An aspartate on a loop of the target, a bacterial lysozyme, lay within reach of two helices of a 68-residue minibinder. The site around it included a proline-glycine stretch, several aromatic residues and further acidic side chains.

Target sequence: MSPRPPGVAPPPGCTQTTRGSTMNTMTLSQQGIDWLKRVEGQRLQPYDDQTGKAITAWVPGATVGYGHLIVATEWKTLGRVITLEEAEALLRQDLAPFEATVRGCIGTTLTQCQFDALTILCFNIGGGSFKASSVVRMINRPQAPTSYASLQAAWMAWTRSQGKVMQGLVNRRAAEWRMYDSGSYAHW

Starting binder sequence: MSREERREYLRRFVYKFARAVASGEVSSESQAALLAAFAGYLSPEERQALASSSPEGMVRFLRRFLRR

Predicted starting complex, target first:
Amino acid sequence: MSPRPPGVAPPPGCTQTTRGSTMNTMTLSQQGIDWLKRVEGQRLQPYDDQTGKAITAWVPGATVGYGHLIVATEWKTLGRVITLEEAEALLRQDLAPFEATVRGCIGTTLTQCQFDALTILCFNIGGGSFKASSVVRMINRPQAPTSYASLQAAWMAWTRSQGKVMQGLVNRRAAEWRMYDSGSYAHW
Amino acid sequence: MSREERREYLRRFVYKFARAVASGEVSSESQAALLAAFAGYLSPEERQALASSSPEGMVRFLRRFLRR
């Protein structure tokens, strides 16, 4: 939903906007980071994403923190128990290309909560899918013809994993939409 | 082959490739085979980006792609 008059004012953090020439520097808010941490599981000890078991040597499934995918060259520095601060730093590092994708694709001014919601969506569905999405098209060209009745409908279409509609993705998209539309960072 | 079986096959392919990259045993043939296996699942932009990536960049991208 474009900024139509909702019944509820956004939280104070959502009144901040990307200013025209400065949008290219916006990053996820701490509220957005904390939201994403709750959704992504936390493991401070490296583990194999195929077995769920802790590892002491690198394997192709090596993972740590909030789903950070450890490549072999990282093992010397990440093949240990990491701190919460390190786990957050890895999440921020992993988010950076998705933040850049949102900044590059979206030609309109965004509030912080809209930027957070779009980046979280982009992070989940992938940069290529995000760039090609009706979500991006409808934000940039709200008067253009589309097969979706609303921006919300276009957002809610991203609910499949491995060809099946997944209730977890339906719930996640709805929570992301509330963040975009009304500035709600509520858990679901 | 079911969709779940195909996805598990692709995961094993990426993990075999990741092991080869880690041991310095990657070949142009193995990179091309991996790209071919994923071509039907990737956008044109993703295919182009992947074709120009380092072997480790390919591993990270495809592991993330399969997580979705």
């Amino acid at each position: 939903m474009s900024p139509r008059p909702p019944g509820v004012a956004p939280p104070p953090g959502c009144t901040q906007t990307t200013r025209g020439s400065t949008m290219n520097t916006m990053t996820l808010s701490q509220q957005g980071i904390d939201w994403l941490k709750r959704v992504e599981g936390q493991r401070l000890q490296p583990y194999d994403d195929q077995t769920g078991k802790a590892i002491t040597a690198w394997v192709p499934g090596a993972t740590v923190g909030y789903g950070h995918l450890i490549v072999a060259t990282e093992w010397k520095t990440l093949g240990r128990v990491i701190t919460l601060e390190e786990a957050e730093a890895l999440l921020r590092q992993d988010l950076a290309p998705f933040e850049a994708t949102v900044r590059g694709c979206i030609g309109t001014t965004l509030t912080q909560c809209q930027f957070d919601a779009l980046t979280i969506l982009c992070f989940n569905i992938g940069g290529g899918s995000f760039k090609a999405s009706s979500v991006v098209r409808m934000i940039n060209r709200p008067q253009a013809p589309t097969s979706y009745a609303s921006l919300q409908a276009a957002w809610m279409a991203w609910t499949r994993s491995q060809g099946k509609v997944m209730q977890g993705l339906v719930n996640r998209r709805a929570a992301e939409w509330r963040m975009y539309d009304s500035g709600s960072y509520a858990h679901w | 082959m079911s969709r779940e079986e195909r996805r598990e096959y692709l995961r094993r392919f990426v993990y075999k490739f990741a092991r080869a990259v880690a041991s310095g045993e990657v070949s142009s043939e193995s990179q091309a085979a991996l790209l071919a296996a994923f071509a039907g699942y990737l956008s044109p932009e993703e295919r182009q980006a992947l074709a120009s990536s380092s072997p480790e960049g390919m591993v990270r991208f495809l592991r993330r792609f399969l997580r979705r």

Every structure here, and every gain, loss or neutral effect, was computed rather than measured. Each step made substitutions in the working design, meaning the best binder so far.

## Step 1: Tyr15Phe, Ala18Met, Glu56Tyr

In helix 1, Tyr15 hydrogen-bonded to target Asp49 and, like Ala18, rested against target Pro60. Glu56, in helix 4, contacted target Val71 and Thr73. The variant's affinity was estimated to be far below the working design's. It had no reliable pose; losing the Tyr15 hydroxyl and crowding at the other positions were both possible causes.

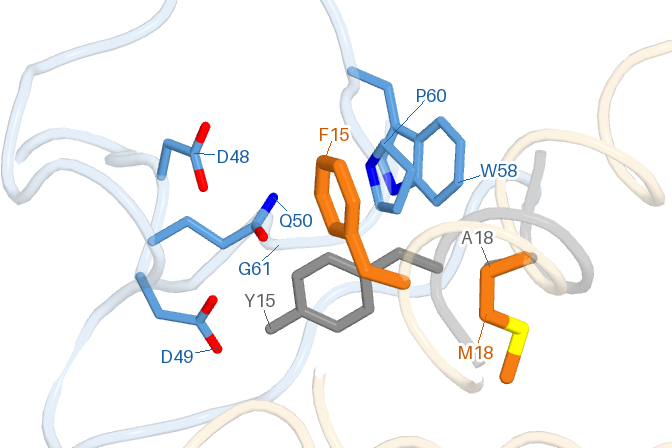
Tyr15Phe and Ala18Met overlaid on the earlier pose near target Asp49 and Pro60, with old side chains gray, new ones orange and target residues blue. Only one of the repeated predictions is pictured each time, with dashes for its possible hydrogen bonds; the text follows the consensus of the predictions, so the two can differ.

## Step 2: Tyr15Arg, Tyr41Phe

Tyr15 also lay against target Gln50 and Gly61, while Tyr41, in helix 2, had no lasting contact. Predicted binding seemed much weaker. No dependable complex emerged, perhaps because flexible arginine could not replace a flat ring against this loop.

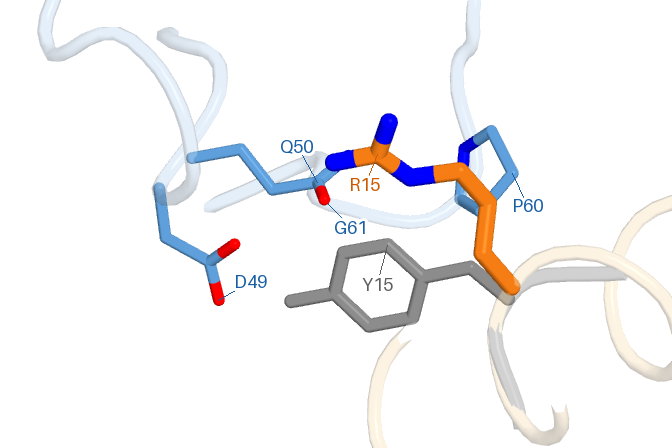
Tyr15Arg overlaid on the earlier pose beside target Asp49, Gln50, Pro60 and Gly61.

## Step 3: Glu56Arg, Arg68Ala

Glu56 hydrogen-bonded to target Thr73, and the terminal Arg68 leaned on target Ile125. The computed effect was strongly unfavorable. The binder could not be placed with confidence, and either the charge reversal or the shortened side chain could have been responsible.

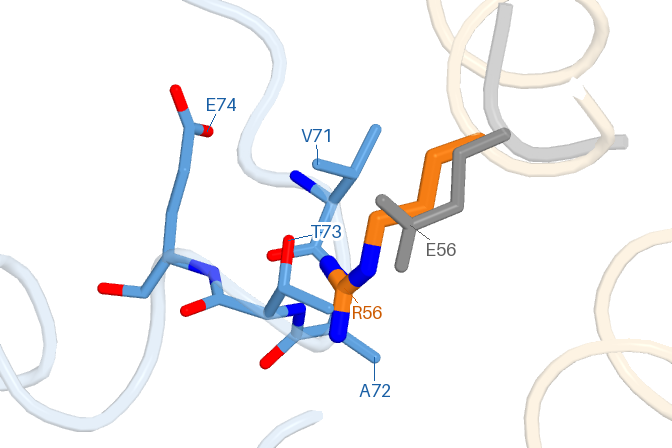
Glu56Arg overlaid on the earlier pose near target Val71, Thr73 and Glu74.

## Step 4: Lys16Arg, Glu25Asn, Phe61Arg

None of the replaced residues touched the target consistently. These substitutions greatly weakened modelled binding. The pose became uncertain, which the contacts did not explain, although a charge replacing Phe61 might have disturbed the binder's fold.

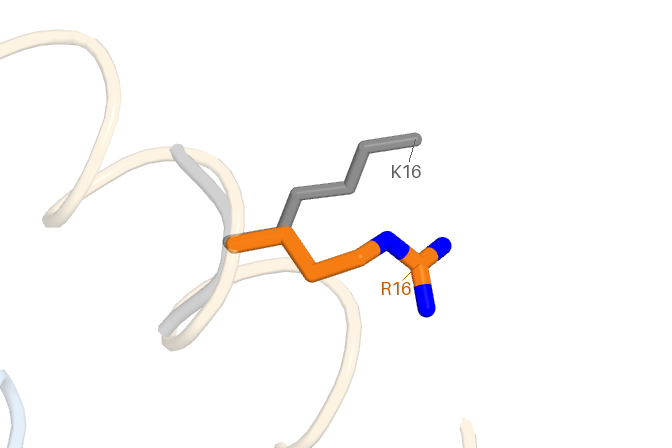
Lys16Arg overlaid on the earlier pose, with no target residue close enough to draw.

## Step 5: Gln31Lys, Arg63His

Gln31, in helix 2, had no regular target partner. Arg63, in helix 4, formed a salt bridge with target Asp49 and hydrogen bonds to nearby target backbone. Affinity was estimated to be far higher, and this variant became the working design.

His63 fitted against target Asp49 and Leu69 and retained a hydrogen bond to target Thr63. The pose shifted, bringing binder Arg3 to target Ser161 and Met166, while binder Tyr15 lost its bond to the aspartate. A compact ring may have seated the helix better despite giving up the salt bridge.

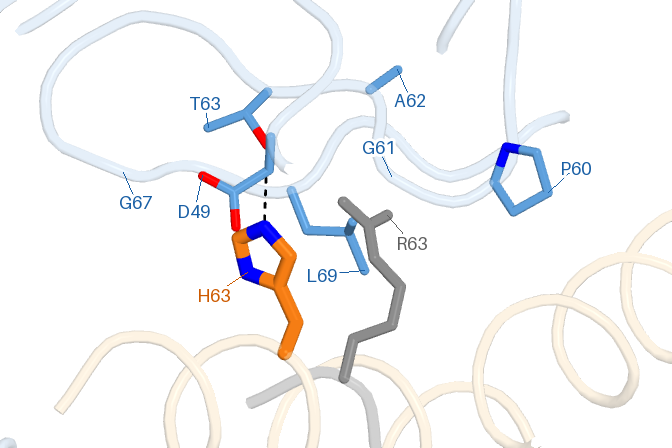
Arg63His among target Asp49, Thr63 and Leu69.

## Step 6: Arg7Lys, His63Arg

Arg7, in helix 1, grazed target Gln162, and His63 sat against target Asp49 and Leu69. Modelled binding appeared much weaker than the working design's. Arg63 recovered its former contacts, but binder Arg67 lost its hydrogen bond to target Tyr47 and its packing against the aspartate. The two arginines may have competed for space.

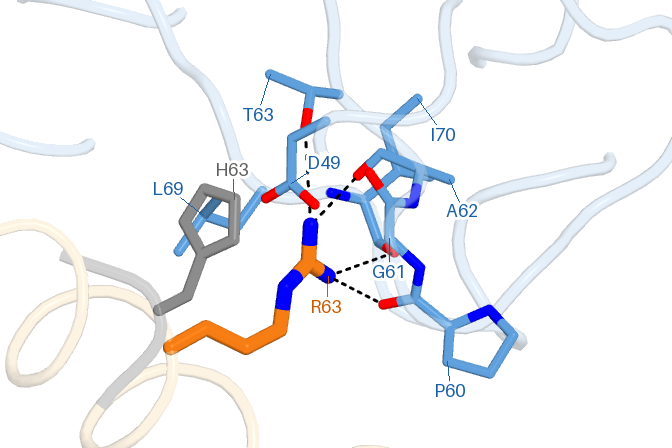
His63Arg near target Asp49, Pro60, Thr63 and Leu69.

## Step 7: Arg11Gln, His63Arg

Arg11, in helix 1, rested on target Gln50, while His63 hydrogen-bonded to target Thr63. The pair was predicted to be highly unfavorable. Gln11 scarcely reached the target, and as Arg63 paired with target Asp49, binder Arg67 lost its own salt bridge there, again suggesting competition.

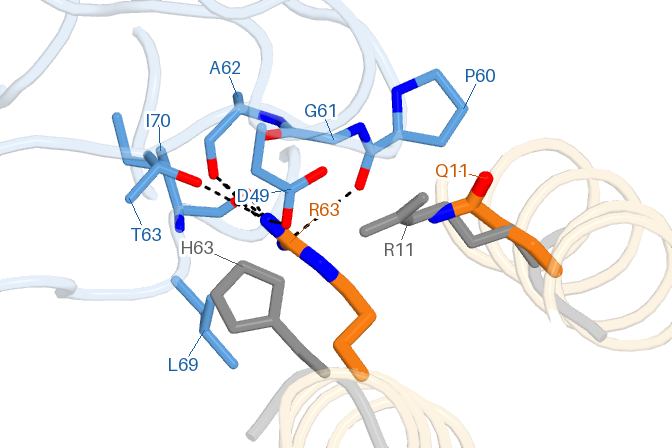
His63Arg and Arg11Gln with target Asp49, Gly61 and Thr63.

## Step 8: Arg6Phe, Ala49Met, Phe61Met

Binder Arg6, Ala49 and Phe61 brushed target Gln162, Gly128 and Gly126, respectively. Together the substitutions sharply weakened predicted binding. Only Met49 kept even a glancing contact, and binder Arg3 lost target Ser161 and Met166. The new hydrophobic side chains apparently found no useful surface to cover.

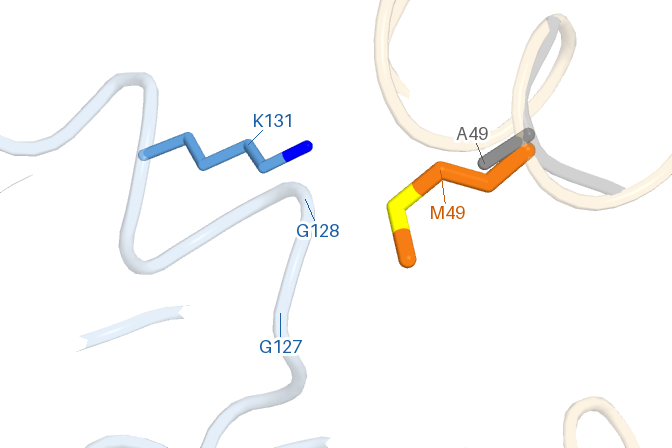
Ala49Met near target Gly127, Gly128 and Lys131, with the old binder overlaid on the new pose.

## Step 9: Arg11Lys, Gly40Pro

Arg11 lay against target Gln50, and Gly40, in helix 2, made no persistent contact. Estimated affinity was close to that of the working design, which was retained. Lys11 gained a salt bridge and a backbone hydrogen bond with target Asp49, but binder Arg67 stopped packing there, possibly offsetting the benefit.

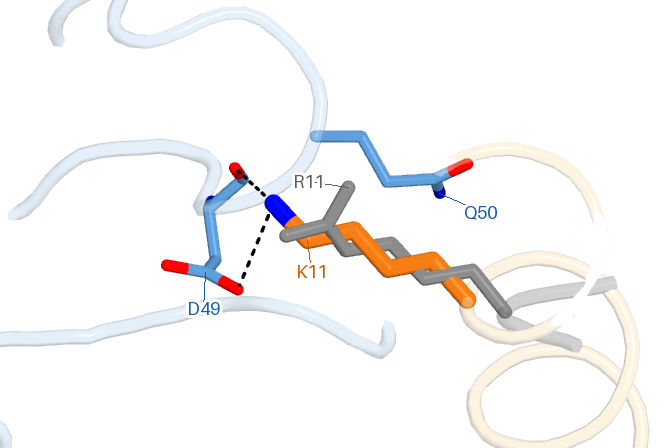
Arg11Lys beside target Asp49 and Gln50.

## Step 10: Ser30Glu, Glu56Arg, His63Arg

Ser30 had no stable target contact, Glu56 touched target Val71, and His63 hydrogen-bonded to target Thr63. Computed binding strength seemed far lower. No credible pose remained. Both new arginines had appeared in earlier losses, so either was a suspect.

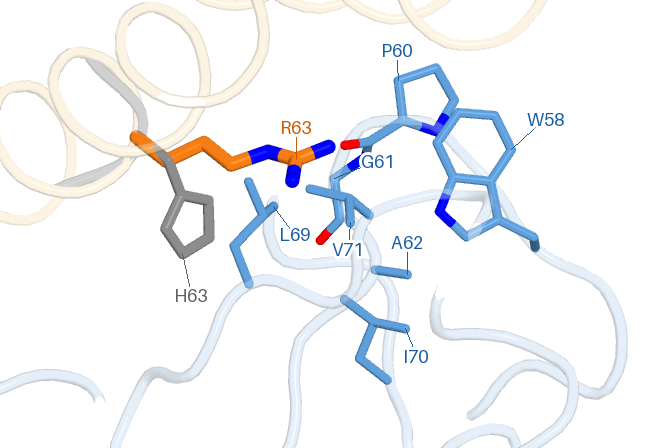
His63Arg overlaid on the earlier pose near target Pro60, Gly61 and Leu69.

## Step 11: Ala49Trp, Glu56Phe

Ala49, in helix 3, skimmed target Gly128, while Glu56 met target Val71. The modelled effect on binding was very unfavorable. The binder docked differently, with Trp49 against target Gln50, Pro60 and Gly61, suggesting that the original arrangement accommodated these rings poorly.

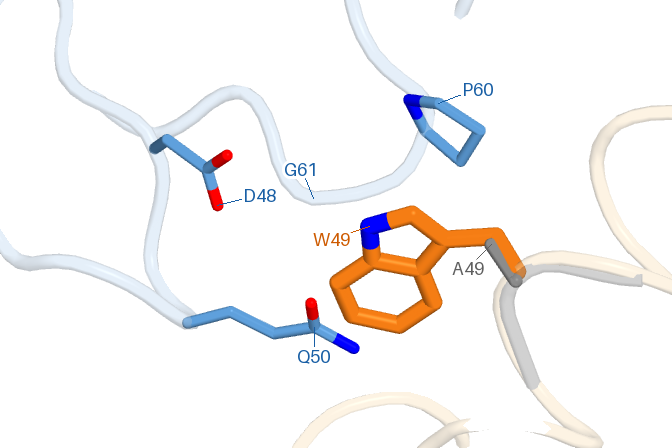
Ala49Trp near target Gln50, Pro60 and Gly61, with the old binder overlaid on the new pose.

## Step 12: Tyr15Gln, Arg67Asp

Tyr15 covered target Pro60 and hydrogen-bonded to target Asp48, and Arg67 engaged target Tyr47 and Asp49. The substitutions were predicted to weaken binding severely. No trustworthy pose was found, plausibly because a packing ring was gone and a salt bridge had given way to like charges.

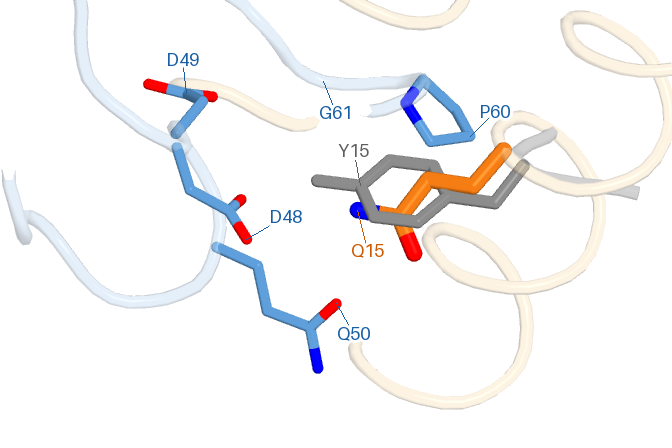
Tyr15Gln overlaid on the earlier pose beside target Asp48, Asp49 and Pro60.

## Step 13: Arg11Lys, Ser43Glu

Arg11 contacted target Gln50, and Ser43, in a binder loop, just reached target Ser129. The variant's affinity was estimated to be higher, and both substitutions were carried forward.

Lys11 again paired with target Asp49, and Glu43 settled against target Trp158. Binder Arg6 and Tyr15 gained hydrogen bonds to target Gln162 and Asp49, respectively. Because Arg11Lys had been neutral alongside Gly40Pro, the longer reach of Glu43 may have mattered, though it was never tested alone.

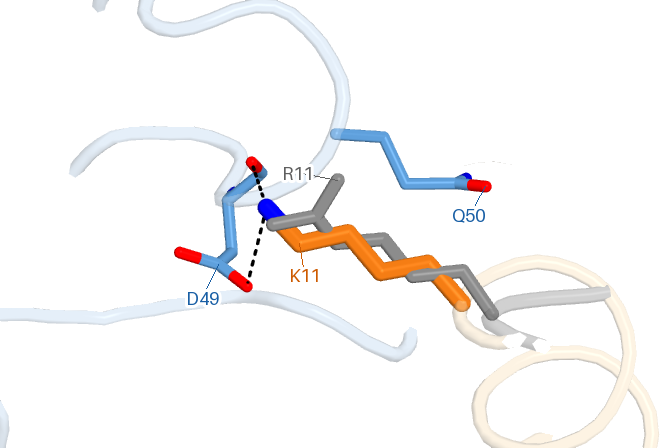
Arg11Lys with target Asp49 and Gln50.

## Step 14: Lys11Arg, Arg67Lys

Lys11 and Arg67 both formed salt bridges with target Asp49. Predicted binding looked far weaker after the swap. Arg11 only rested on target Gln50, while Lys67 hardly met the aspartate and lacked the bond to target Tyr47. Net charge was unchanged, so side-chain length and hydrogen-bond geometry probably counted.

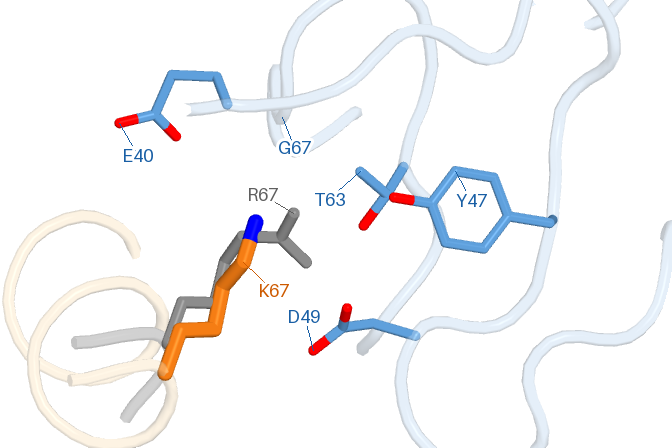
Arg67Lys near target Tyr47, Asp49 and Gly67.

## Step 15: Lys11Glu, His63Arg

Lys11 and His63 both contacted target Asp49. The computed effect was heavily unfavorable. Glu11 lost that contact, probably through repulsion, and although Arg63 formed its salt bridge, binder Arg67 again lost its bond to target Tyr47.

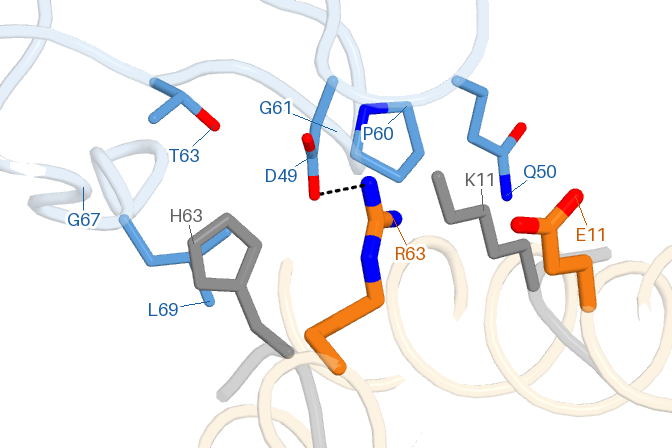
His63Arg and Lys11Glu around target Asp49, Gln50 and Gly61.

## Step 16: Ala37Ile, Gly40Pro, Met58Leu

Ala37 and Gly40 in helix 2, and Met58 in helix 4, had no sustained target contacts. The substitutions strengthened predicted binding and joined the working design. The new residues made no such contacts either, but binder Arg64 gained a hydrogen bond to the backbone of target Gly67. Better internal packing or rigidity was a possible explanation.

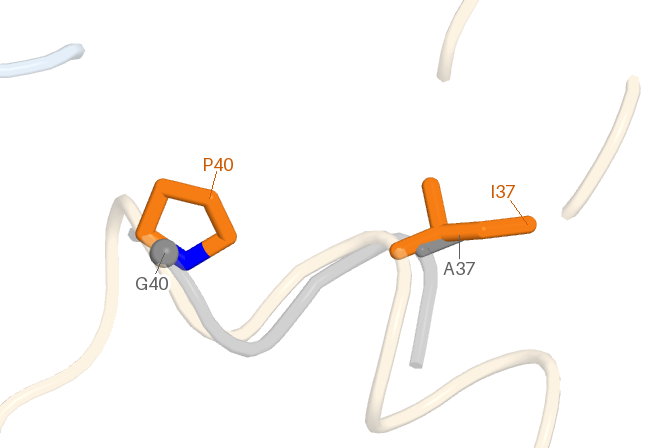
Ala37Ile and Gly40Pro, with no target residue near enough to show.

## Step 17: Val26Ala, Ser30Asp, Ala49His

Binder Val26, in a loop, and Ser30 lacked consistent target contacts, as Ala49 now did. Estimated affinity exceeded the working design's, and all three substitutions were kept. His49 lay against target Gly128, while the others stayed off the interface. A modest polar ring may have suited this glycine-rich patch better than methionine or tryptophan, although none was tried alone.

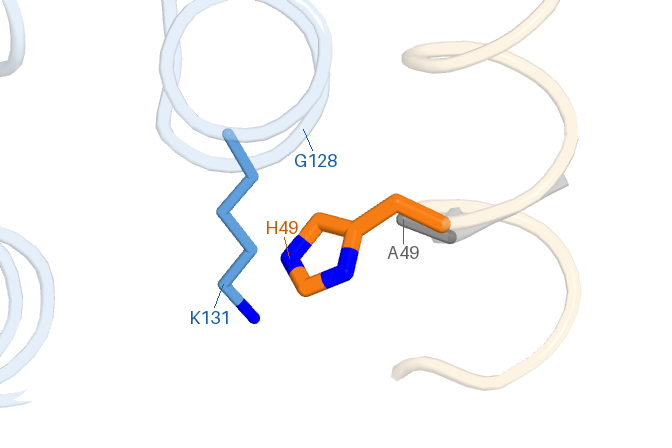
Ala49His beside target Gly128 and Lys131.

## Step 18: Arg12Tyr, Arg19Phe

In helix 1, Arg12 grazed target Gln50 and Arg19 rested on target Pro60. Modelled binding seemed level with the working design, so neither substitution was kept. The rings made the same contacts, suggesting that these did not depend on positive charge.

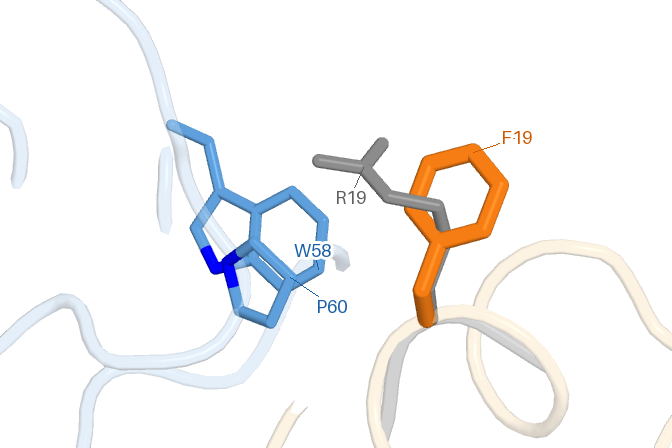
Arg19Phe near target Trp58 and Pro60.

## The final design

The best design came from step 17 and was predicted to bind far better than the start, with a confidently modelled interface. It carried Arg11Lys, Val26Ala, Ser30Asp, Gln31Lys, Ala37Ile, Gly40Pro, Ser43Glu, Ala49His, Met58Leu and Arg63His.

Final binder sequence: MSREERREYLKRFVYKFARAVASGEASSEDKAALLAIFAPYLEPEERQHLASSSPEGLVRFLHRFLRR

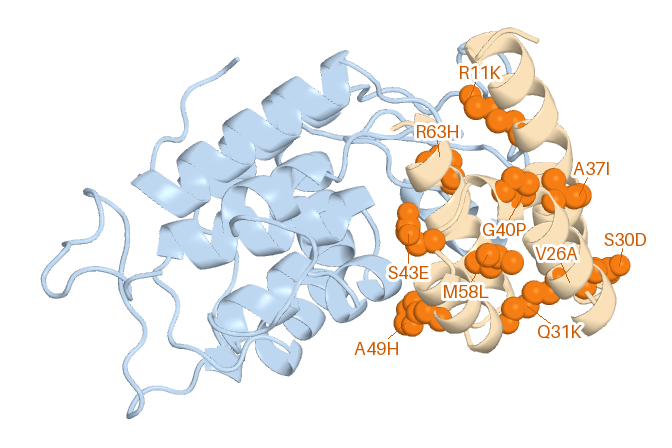
The final complex, with the target pale blue, the binder pale orange and side chains that differ from the start as orange spheres.

## What this target wanted

The predictions favored surrounding target Asp49 with binder Lys11 and Arg67 for salt bridges, a compact His63 that also bonded to target Thr63, and Tyr15, whose ring covered target Pro60 and Gly61. Binder Arg60 and Arg64, never varied, paired with target Glu74 and Glu40. Farther out, the favored designs placed binder Glu43 on target Trp158 and binder His49 on target Gly128.

Because substitutions always came in groups, the warnings rested on inference. The predictions argued against arginine at binder position 63, an acid at 11 or 67, lysine at 67, losing Tyr15, and aromatic or positive replacements for Glu56. They favored side chains that left room for their neighbors' contacts, even over one that made more bonds itself.